User: What chemical problem does this site on the Thermococcus DUF2240 domain-containing protein pose for a nanobody?

Target: MHPIKRAVEYKGSIEFTRSELVGILAFSLRLMDVKSAKELIAKSLEEGLLEEKGGLLVVNKALLSEEEAGEDFFNEMVSYIAEALGWEREEVIEGIKSLRERYGDLDERVLVYLLGMDKGVDMSRFRDRLEL

Starting nanobody: QVQLVETGGGLVQPGGSLRLSCTASGFTFSDYFMNWVRQAPGKGLEWLSLILSNGNGASYADSVKGRFTISRDNAKNTLYLQMNSLQPDDTAVYFCAREDEGLPVDLDRESYHWGQGTQVTVSS

In silico complex, binder last:
């Protein structure tokens, strides 16, 4: 579950002060350290998942659902490749890192698809969901 | 009987532009990622660009990023390379390549179906 979604469920609201959100992520839920919580907030603001309004951080619920679905799909493909090849997840992740050097302009989920193809895994079940 | 035929090469002055085409037959073009690769005189193969099967994503080598644009028209079974701001170092034979069993990291000829290539010469 996305950490921001966990924080929304913990508080029961989509609105946070910055210090409140850091406190929930790092101390109440213990999902990450303070530095990582601040980095997540900064990234979320840059991506529009969080929006600053009147001194508060407000969650974009539609984008949160969309981002969570994208992460679930990524992990599904990684697990599928790992099982097909008899690899650990970390080995699949390392393969994706190598592809970023040449194909980093492409979506991460497309990189997972390319890795599967390169290793001879039948990735056809994912084509429609990637819109390929 | 996979066939790839490159056209559109020729002689051009530095700073000029060319548009290469690659016509595909013998397979379902829209199922495949496609690549452009070049070979300069006396040099090895250099990967230039890849485009996704649906045309909605592309990647470029640093040497051509910003100057070259890959595109495809799946209705016409045709791959394109728009080359702008050409320089003498862009002189090469240009190939389109179908990705079969792997990524073009090593440019293994047996992993790809290749066209015969089209010559591009950039010279004053």
């Amino acid at each position: 579950m996305h950490p921001i979604k966990r924080a929304v469920e913990y508080k029961g609201s989509i609105e946070f002060t910055r210090s409140e959100l850091v406190g929930i992520l790092a101390f109440s839920l213990r999902l990450m350290d303070v530095k990582s919580a601040k980095e997540l907030i900064a990234k979320s603001l840059e991506e529009g998942l969080l929006e600053e309004k009147g001194g508060l951080l407000v969650v974009n619920k539609a984008l949160l659902s969309e981002e969570e679905a994208g992460e679930d799909f990524f992990n599904e493909m990684v697990s599928y490749i790992a099982e097909a090849l008899g690899w650990e997840r970390e080995e699949v992740i390392e393969g994706i890192k190598s592809l970023r050097e040449r194909y980093g302009d492409l979506d991460e989920r497309v990189l997972v698809y390319l890795l599967g193809m390169d290793k001879g895994v039948d990735m056809s079940r994912f084509r429609d969901r990637l819109e390929l | 009987q996979v066939q790839l035929v490159e056209t559109g090469g020729g002689l051009v002055q530095p700073g000029g532009s060319l548009r290469l085409s690659c016509t595909a037959s013998g397979f379902t073009f829209s199922d495949y990622f496609m690549n452009w690769v070049r070979q300069a005189p006396g040099k090895g193969l250099e990967w230039l660009s890849l485009i996704l099967s649906n045309g909605n994503g592309a990647s470029y080598a640093d040497s051509v990023k910003g100057r070259f644009t890959i595109s495809r028209d799946n209705a016409k079974n045709t791959l394109y390379l728009q080359m702008n701001s050409l320089q003498p170092d862009d002189t090469a034979v240009y190939f389109c390549a179908r990705e079969d069993e792997g990524l073009p990291v090593d440019l293994d000829r047996e992993s790809y179906h290749w066209g015969q290539g089209t010559q591009v010469t950039v010279s004053s």

Reply: Its helices and loops mix leucines and tyrosines with charged side chains, so a binder must cover greasy surface while accommodating polar groups. All structures, and every judgment that binding rises, falls or holds, are computed rather than measured. Numbering runs sequentially along each chain, without an antibody scheme. Edits are made to the template, the best nanobody so far.

User: Classify E to N at position 101 with V to L at 105: affinity-enhancing, affinity-reducing or neutral?

Reply: Affinity-enhancing, by prediction, so both CDR3 edits enter the template. Position 101 only grazes target M117 either way. V105 made a backbone hydrogen bond to target R102, whereas L105 packs against target L99. Leucine's longer reach may help, but the edits' effects cannot be separated.

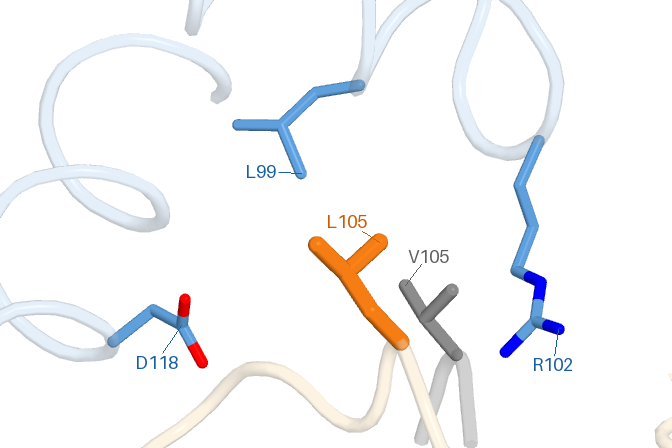
V to L at 105, old side chain gray and new orange, with target L99, R102 and D118 in blue. Each close-up shows one of several predicted models, with close polar atoms joined by dashes; the description keeps to bonds found in a majority of the models.

User: Tighter, looser or the same: L to W at position 52 with L to F at 103?

Reply: Much looser, as modelled. L52 nestled against target L106, V110 and L132, and L103 against target Y103, L114 and D118. The variant cannot be placed reliably, so crowding by the rings is only a guess.

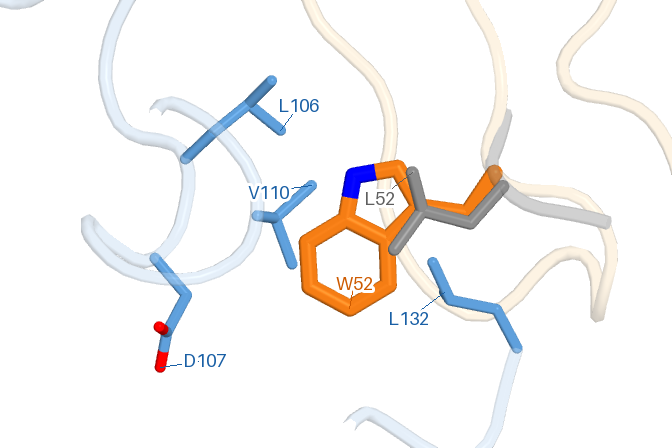
L to W at 52, with target L106, V110 and L132.

User: Keep, cut or indifferent: L to F at position 52 alone?

Reply: Cut; predicted binding worsens. F52 retains leucine's partners, but binder S59 loses its hold on target R102 and Y103. New hydrogen bonds, from binder S59 to target D105 and binder N54 to target L132, apparently fail to compensate. The ring may displace its neighbours.

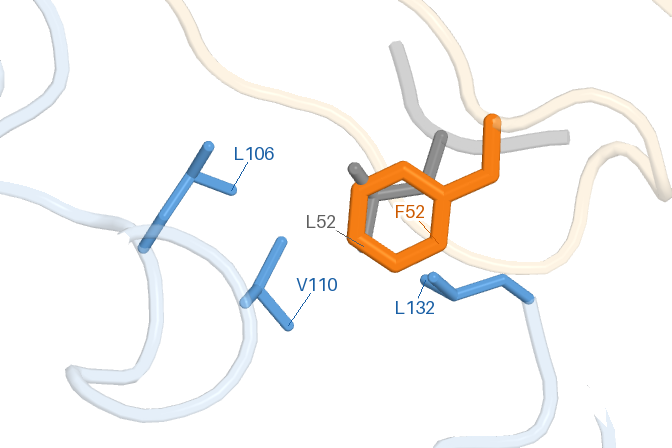
L to F at 52, with target L106, V110 and L132.

User: Good or bad for binding: S to H at position 59 with E to W at 99?

Reply: Very bad, in the prediction. S59 hydrogen-bonded to the backbone of target R102 and lay against target Y103 and L106, while E99 had no stable contact. No dependable binding arrangement emerges. Histidine may not fit serine's space, though tryptophan could also contribute.

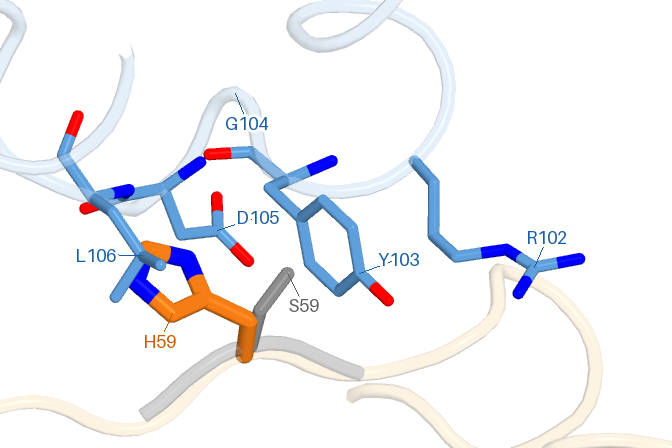
S to H at 59, overlaid on the template's pose, with target R102, Y103 and L106.

User: What is the net effect of S to A at position 53 with N to D at 101?

Reply: A net loss in predicted binding. Without the hydroxyl, position 53 gives up its hydrogen bond to target R127 and only brushes target R127 and L132. Position 101 still skims target M117. The missing bond is a plausible cause, as is the added charge.

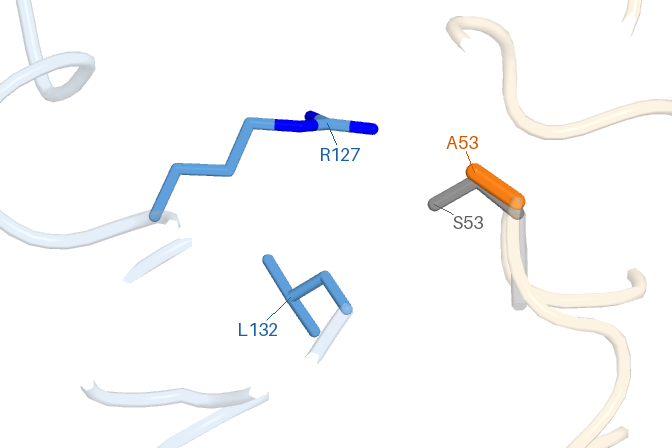
S to A at 53, with target R127 and L132.

User: How would you classify L to S at position 52 with N to V at 101?

Reply: Strongly affinity-reducing, as computed, with no trustworthy pose. Serine is probably too small and polar to replace leucine against target L106, V110 and L132. N101 hardly touched the target, though its edit cannot be excluded as a cause.

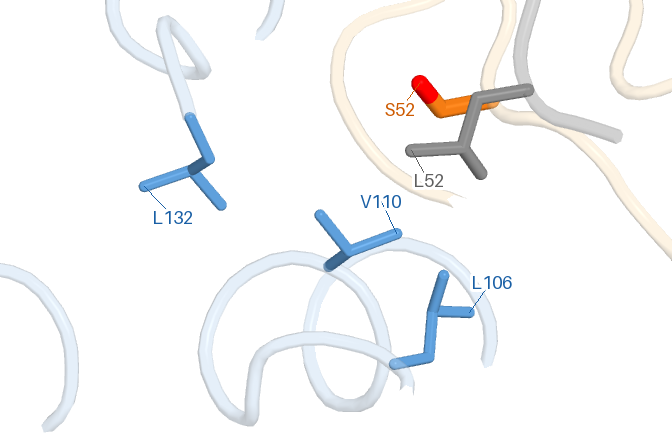
L to S at 52, with target L106, V110 and L132.

User: Your verdict on A to V at position 58 with L to E at 105?

Reply: Looser, by prediction. Position 58 remains at the fringe of target D105 and L106. E105 trades packing on target L99 for packing and a salt bridge with target R102, and binder L103 gains a backbone hydrogen bond to target D118. These polar gains may not repay the lost hydrophobic contact.

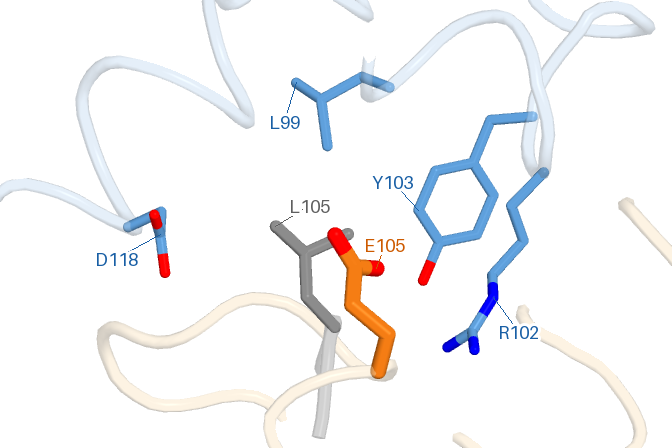
L to E at 105, with target L99, R102, Y103 and D118.

User: Give me a call on N to R at position 54 with E to Y at 99.

Reply: Keep; modelled binding improves, and both edits join the template. N54 hydrogen-bonded to the backbone of target E131. Now binder N56 does so, while R54 lies along target E131 and L132. Y99 reaches target L114 and M117, where glutamate had no lasting contact. Either edit's added packing could explain the gain.

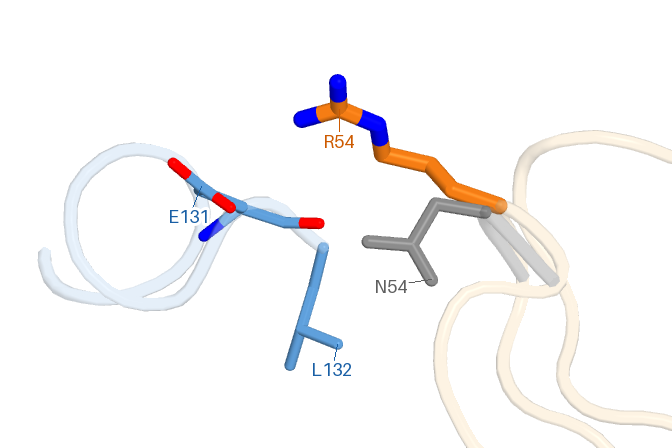
N to R at 54, with target E131 and L132.

User: Is S to G at position 59 with G to S at 102 good or bad?

Reply: Very bad for predicted binding. G59 loses the hydrogen bond to target R102 and the packing on target L106, and scarcely meets target Y103. Position 102 goes from grazing target D118 to no consistent contact. The losses at 59 look likelier to matter, though this variant does not isolate them.

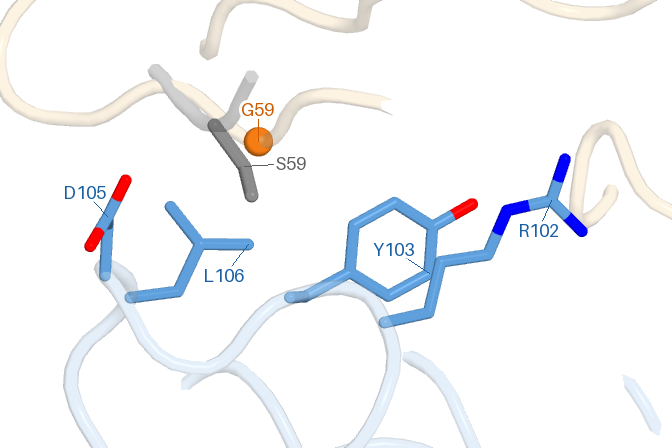
S to G at 59, with target R102, Y103 and L106.

User: What does L to H at position 103 do on balance?

Reply: It gives a net gain in computed binding and enters the template. Leucine packed against target L99 and D118. Histidine both packs against and hydrogen-bonds to target D118, plausibly a better match for a carboxylate. Binder F33 gains contact with target V110, and binder P104 with target R102 and D118, although binder S53 loses its bond to target R127.

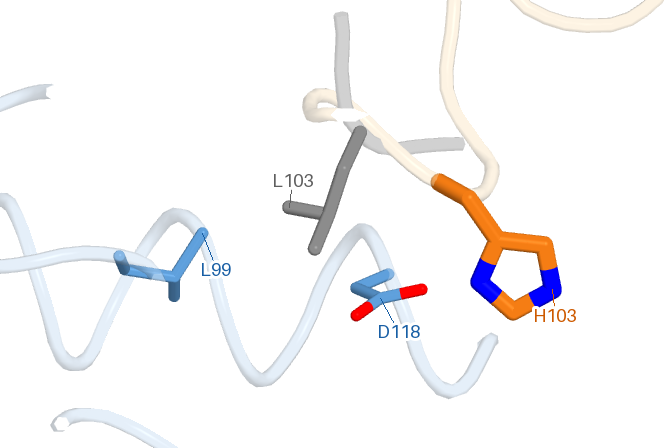
L to H at 103, with target L99 and D118.

User: Classify N to R at position 56 with G to Y at 102.

Reply: Strongly affinity-reducing, in the model. N56 bonded to the backbone of target E131, which R56 merely brushes. G102 shared a backbone hydrogen bond with target M117, whereas Y102 just grazes target D118. Binder H103 also loses its bond to that aspartate, suggesting a disturbed CDR3 loop.

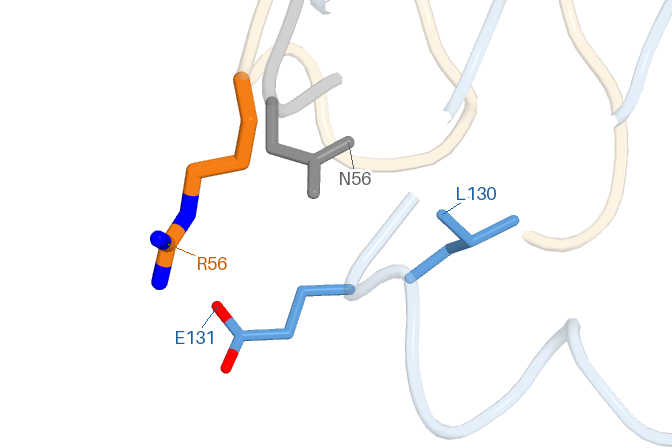
N to R at 56, with target L130 and E131.

User: Tighter, looser or unchanged with L to Y at position 52 and G to A at 102?

Reply: Predicted to be far looser, and no convincing complex forms. Tyrosine may crowd leucine's place among target L106, V110 and L132, and alanine may hinder the backbone's approach to target M117. Neither explanation can be checked against new contacts.

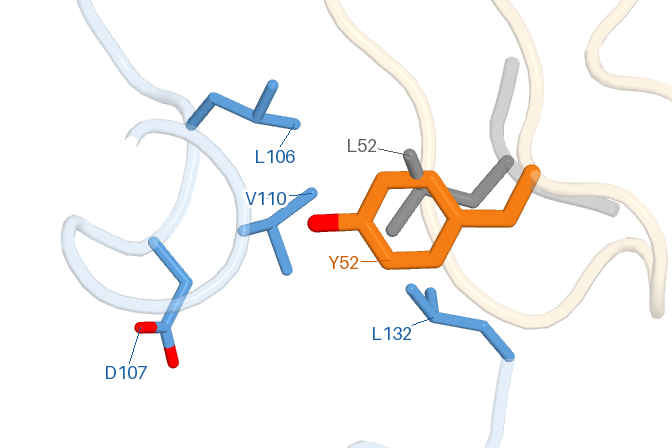
L to Y at 52, with target L106, V110 and L132.

User: Keep, cut or indifferent: D to N at position 31 with Y to A at 99?

Reply: Cut; binding is expected to weaken. Position 31 loses its backbone hydrogen bond to target R127, and A99 no longer reaches target L114 and M117. Binder H103 also leaves target D118 for target L114. The tyrosine may have supported the loop, but either edit could be responsible.

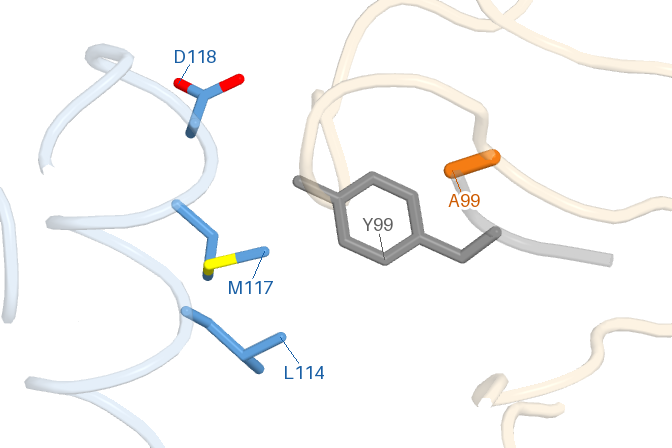
Y to A at 99, with target L114, M117 and D118.

User: Good or bad: S to Y at position 59?

Reply: Very bad, as predicted, leaving no reliable pose. Tyrosine retains a hydroxyl, but its ring probably carries that group too far out to bond with the backbone of target R102, and may collide with target Y103 and L106.

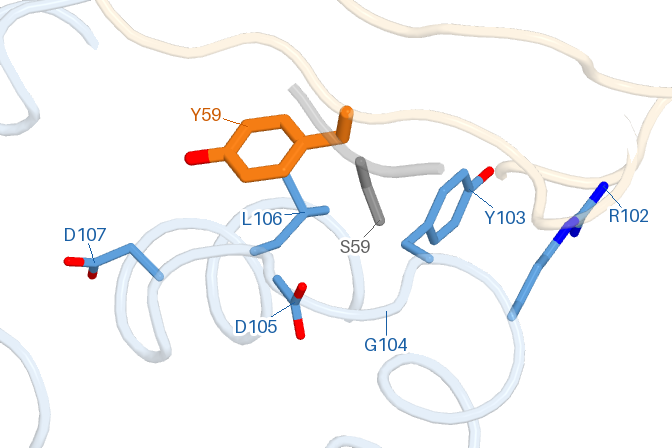
S to Y at 59, with target R102, Y103 and L106.

User: What is the net effect of L to F at position 50 with R to D at 54?

Reply: A large net loss in modelled binding, with placement uncertain. L50 rested on target Y103, where a ring may be too bulky. R54 lay against target E131 and L132, where aspartate could be repelled by the glutamate.

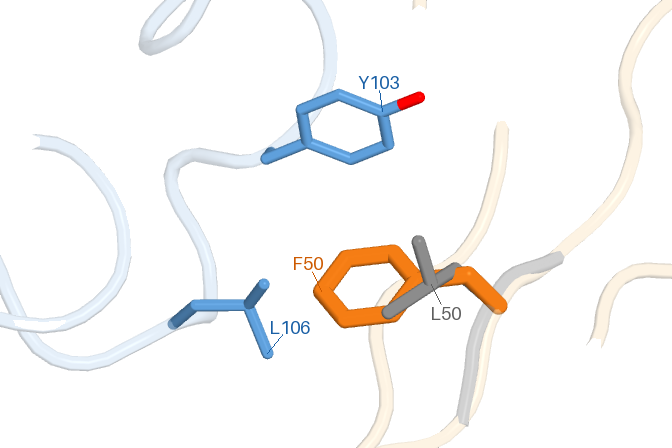
L to F at 50, overlaid on the template's pose, with target Y103 and L106.

User: Which class fits S to A at position 59?

Reply: Strongly affinity-reducing, by prediction. Alanine still packs against target Y103 and L106 but loses the bond to the backbone of target R102. Binder F33, R54 and Y99 also shed some packing. Since only the hydroxyl is removed, its hydrogen bond probably helps seat the wider interface.

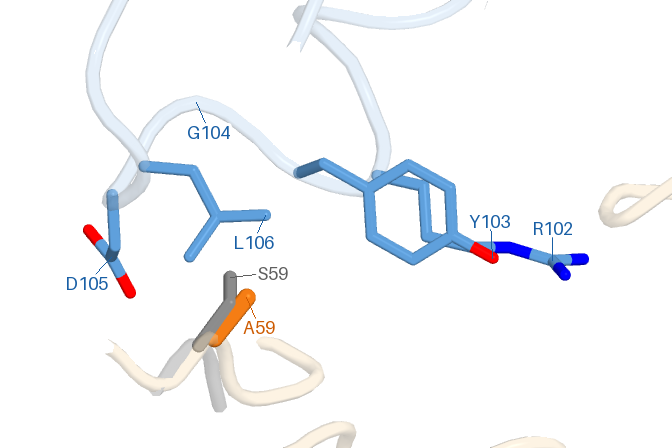
S to A at 59, with target R102, Y103 and L106.

User: Your verdict on D to T at position 31 with R to Y at 54?

Reply: Looser, as computed. T31 preserves the backbone bond to target R127, and Y54 the packing on target E131 and L132, so these contacts do not explain it. Elsewhere, binder S53 replaces binder L52 against target L132, and binder H103 loses packing on target D118, which may matter.

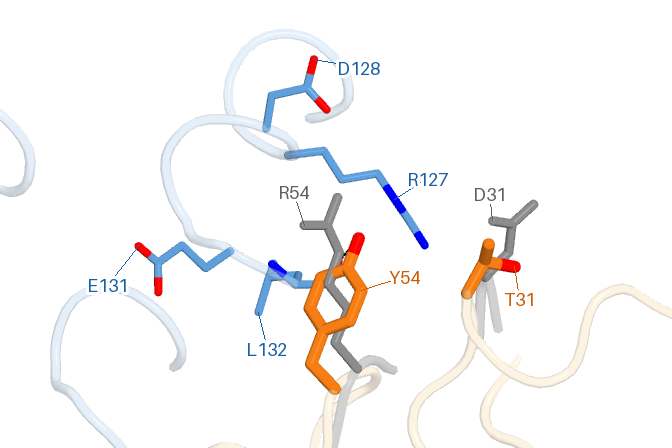
R to Y at 54 and D to T at 31, with target R127, E131 and L132.

User: Which design is best overall?

Reply: The template carrying R54, Y99, N101, H103 and L105. It is predicted to bind far better than the start, with moderate confidence in its interface.

Final nanobody: QVQLVETGGGLVQPGGSLRLSCTASGFTFSDYFMNWVRQAPGKGLEWLSLILSRGNGASYADSVKGRFTISRDNAKNTLYLQMNSLQPDDTAVYFCARYDNGHPLDLDRESYHWGQGTQVTVSS

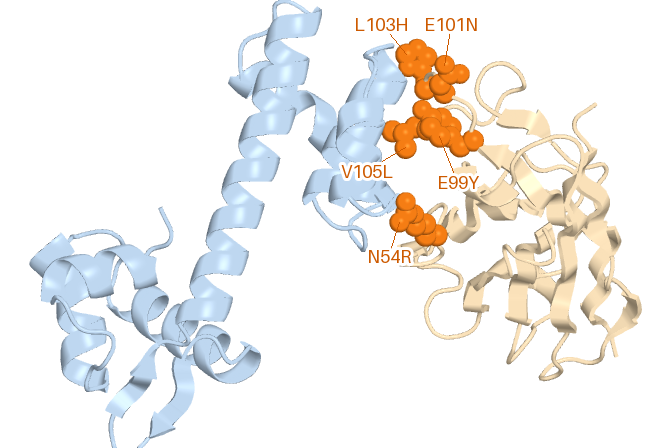
The final complex, target pale blue and binder pale orange, with side chains that differ from the start as orange spheres.

User: What does this target want from a binder?

Reply: The predictions favor closely fitted hydrophobic packing: binder L52 against target L106, V110 and L132, binder F33 against target V110, Y113, L114 and L132, and binder W47 and L50 against target Y103. Binder K65 adds a salt bridge to target D105, though it, F33 and W47 are never varied.

Single edits give the clearest preferences: serine at 59 to bond with the target backbone, histidine over leucine at 103 to pair with target D118, and leucine over phenylalanine at 52. Paired edits more tentatively favor a long, positive arginine at 54, an aromatic tyrosine at 99 and a hydrophobic leucine at 105, with binder N56 and G102 retained for their hydrogen bonds to the target backbone.

The predictions argue against rings or serine at 52, against enlarging 59 or removing its hydroxyl, and, less certainly, against any side chain at 102 or acids at 54 and 105.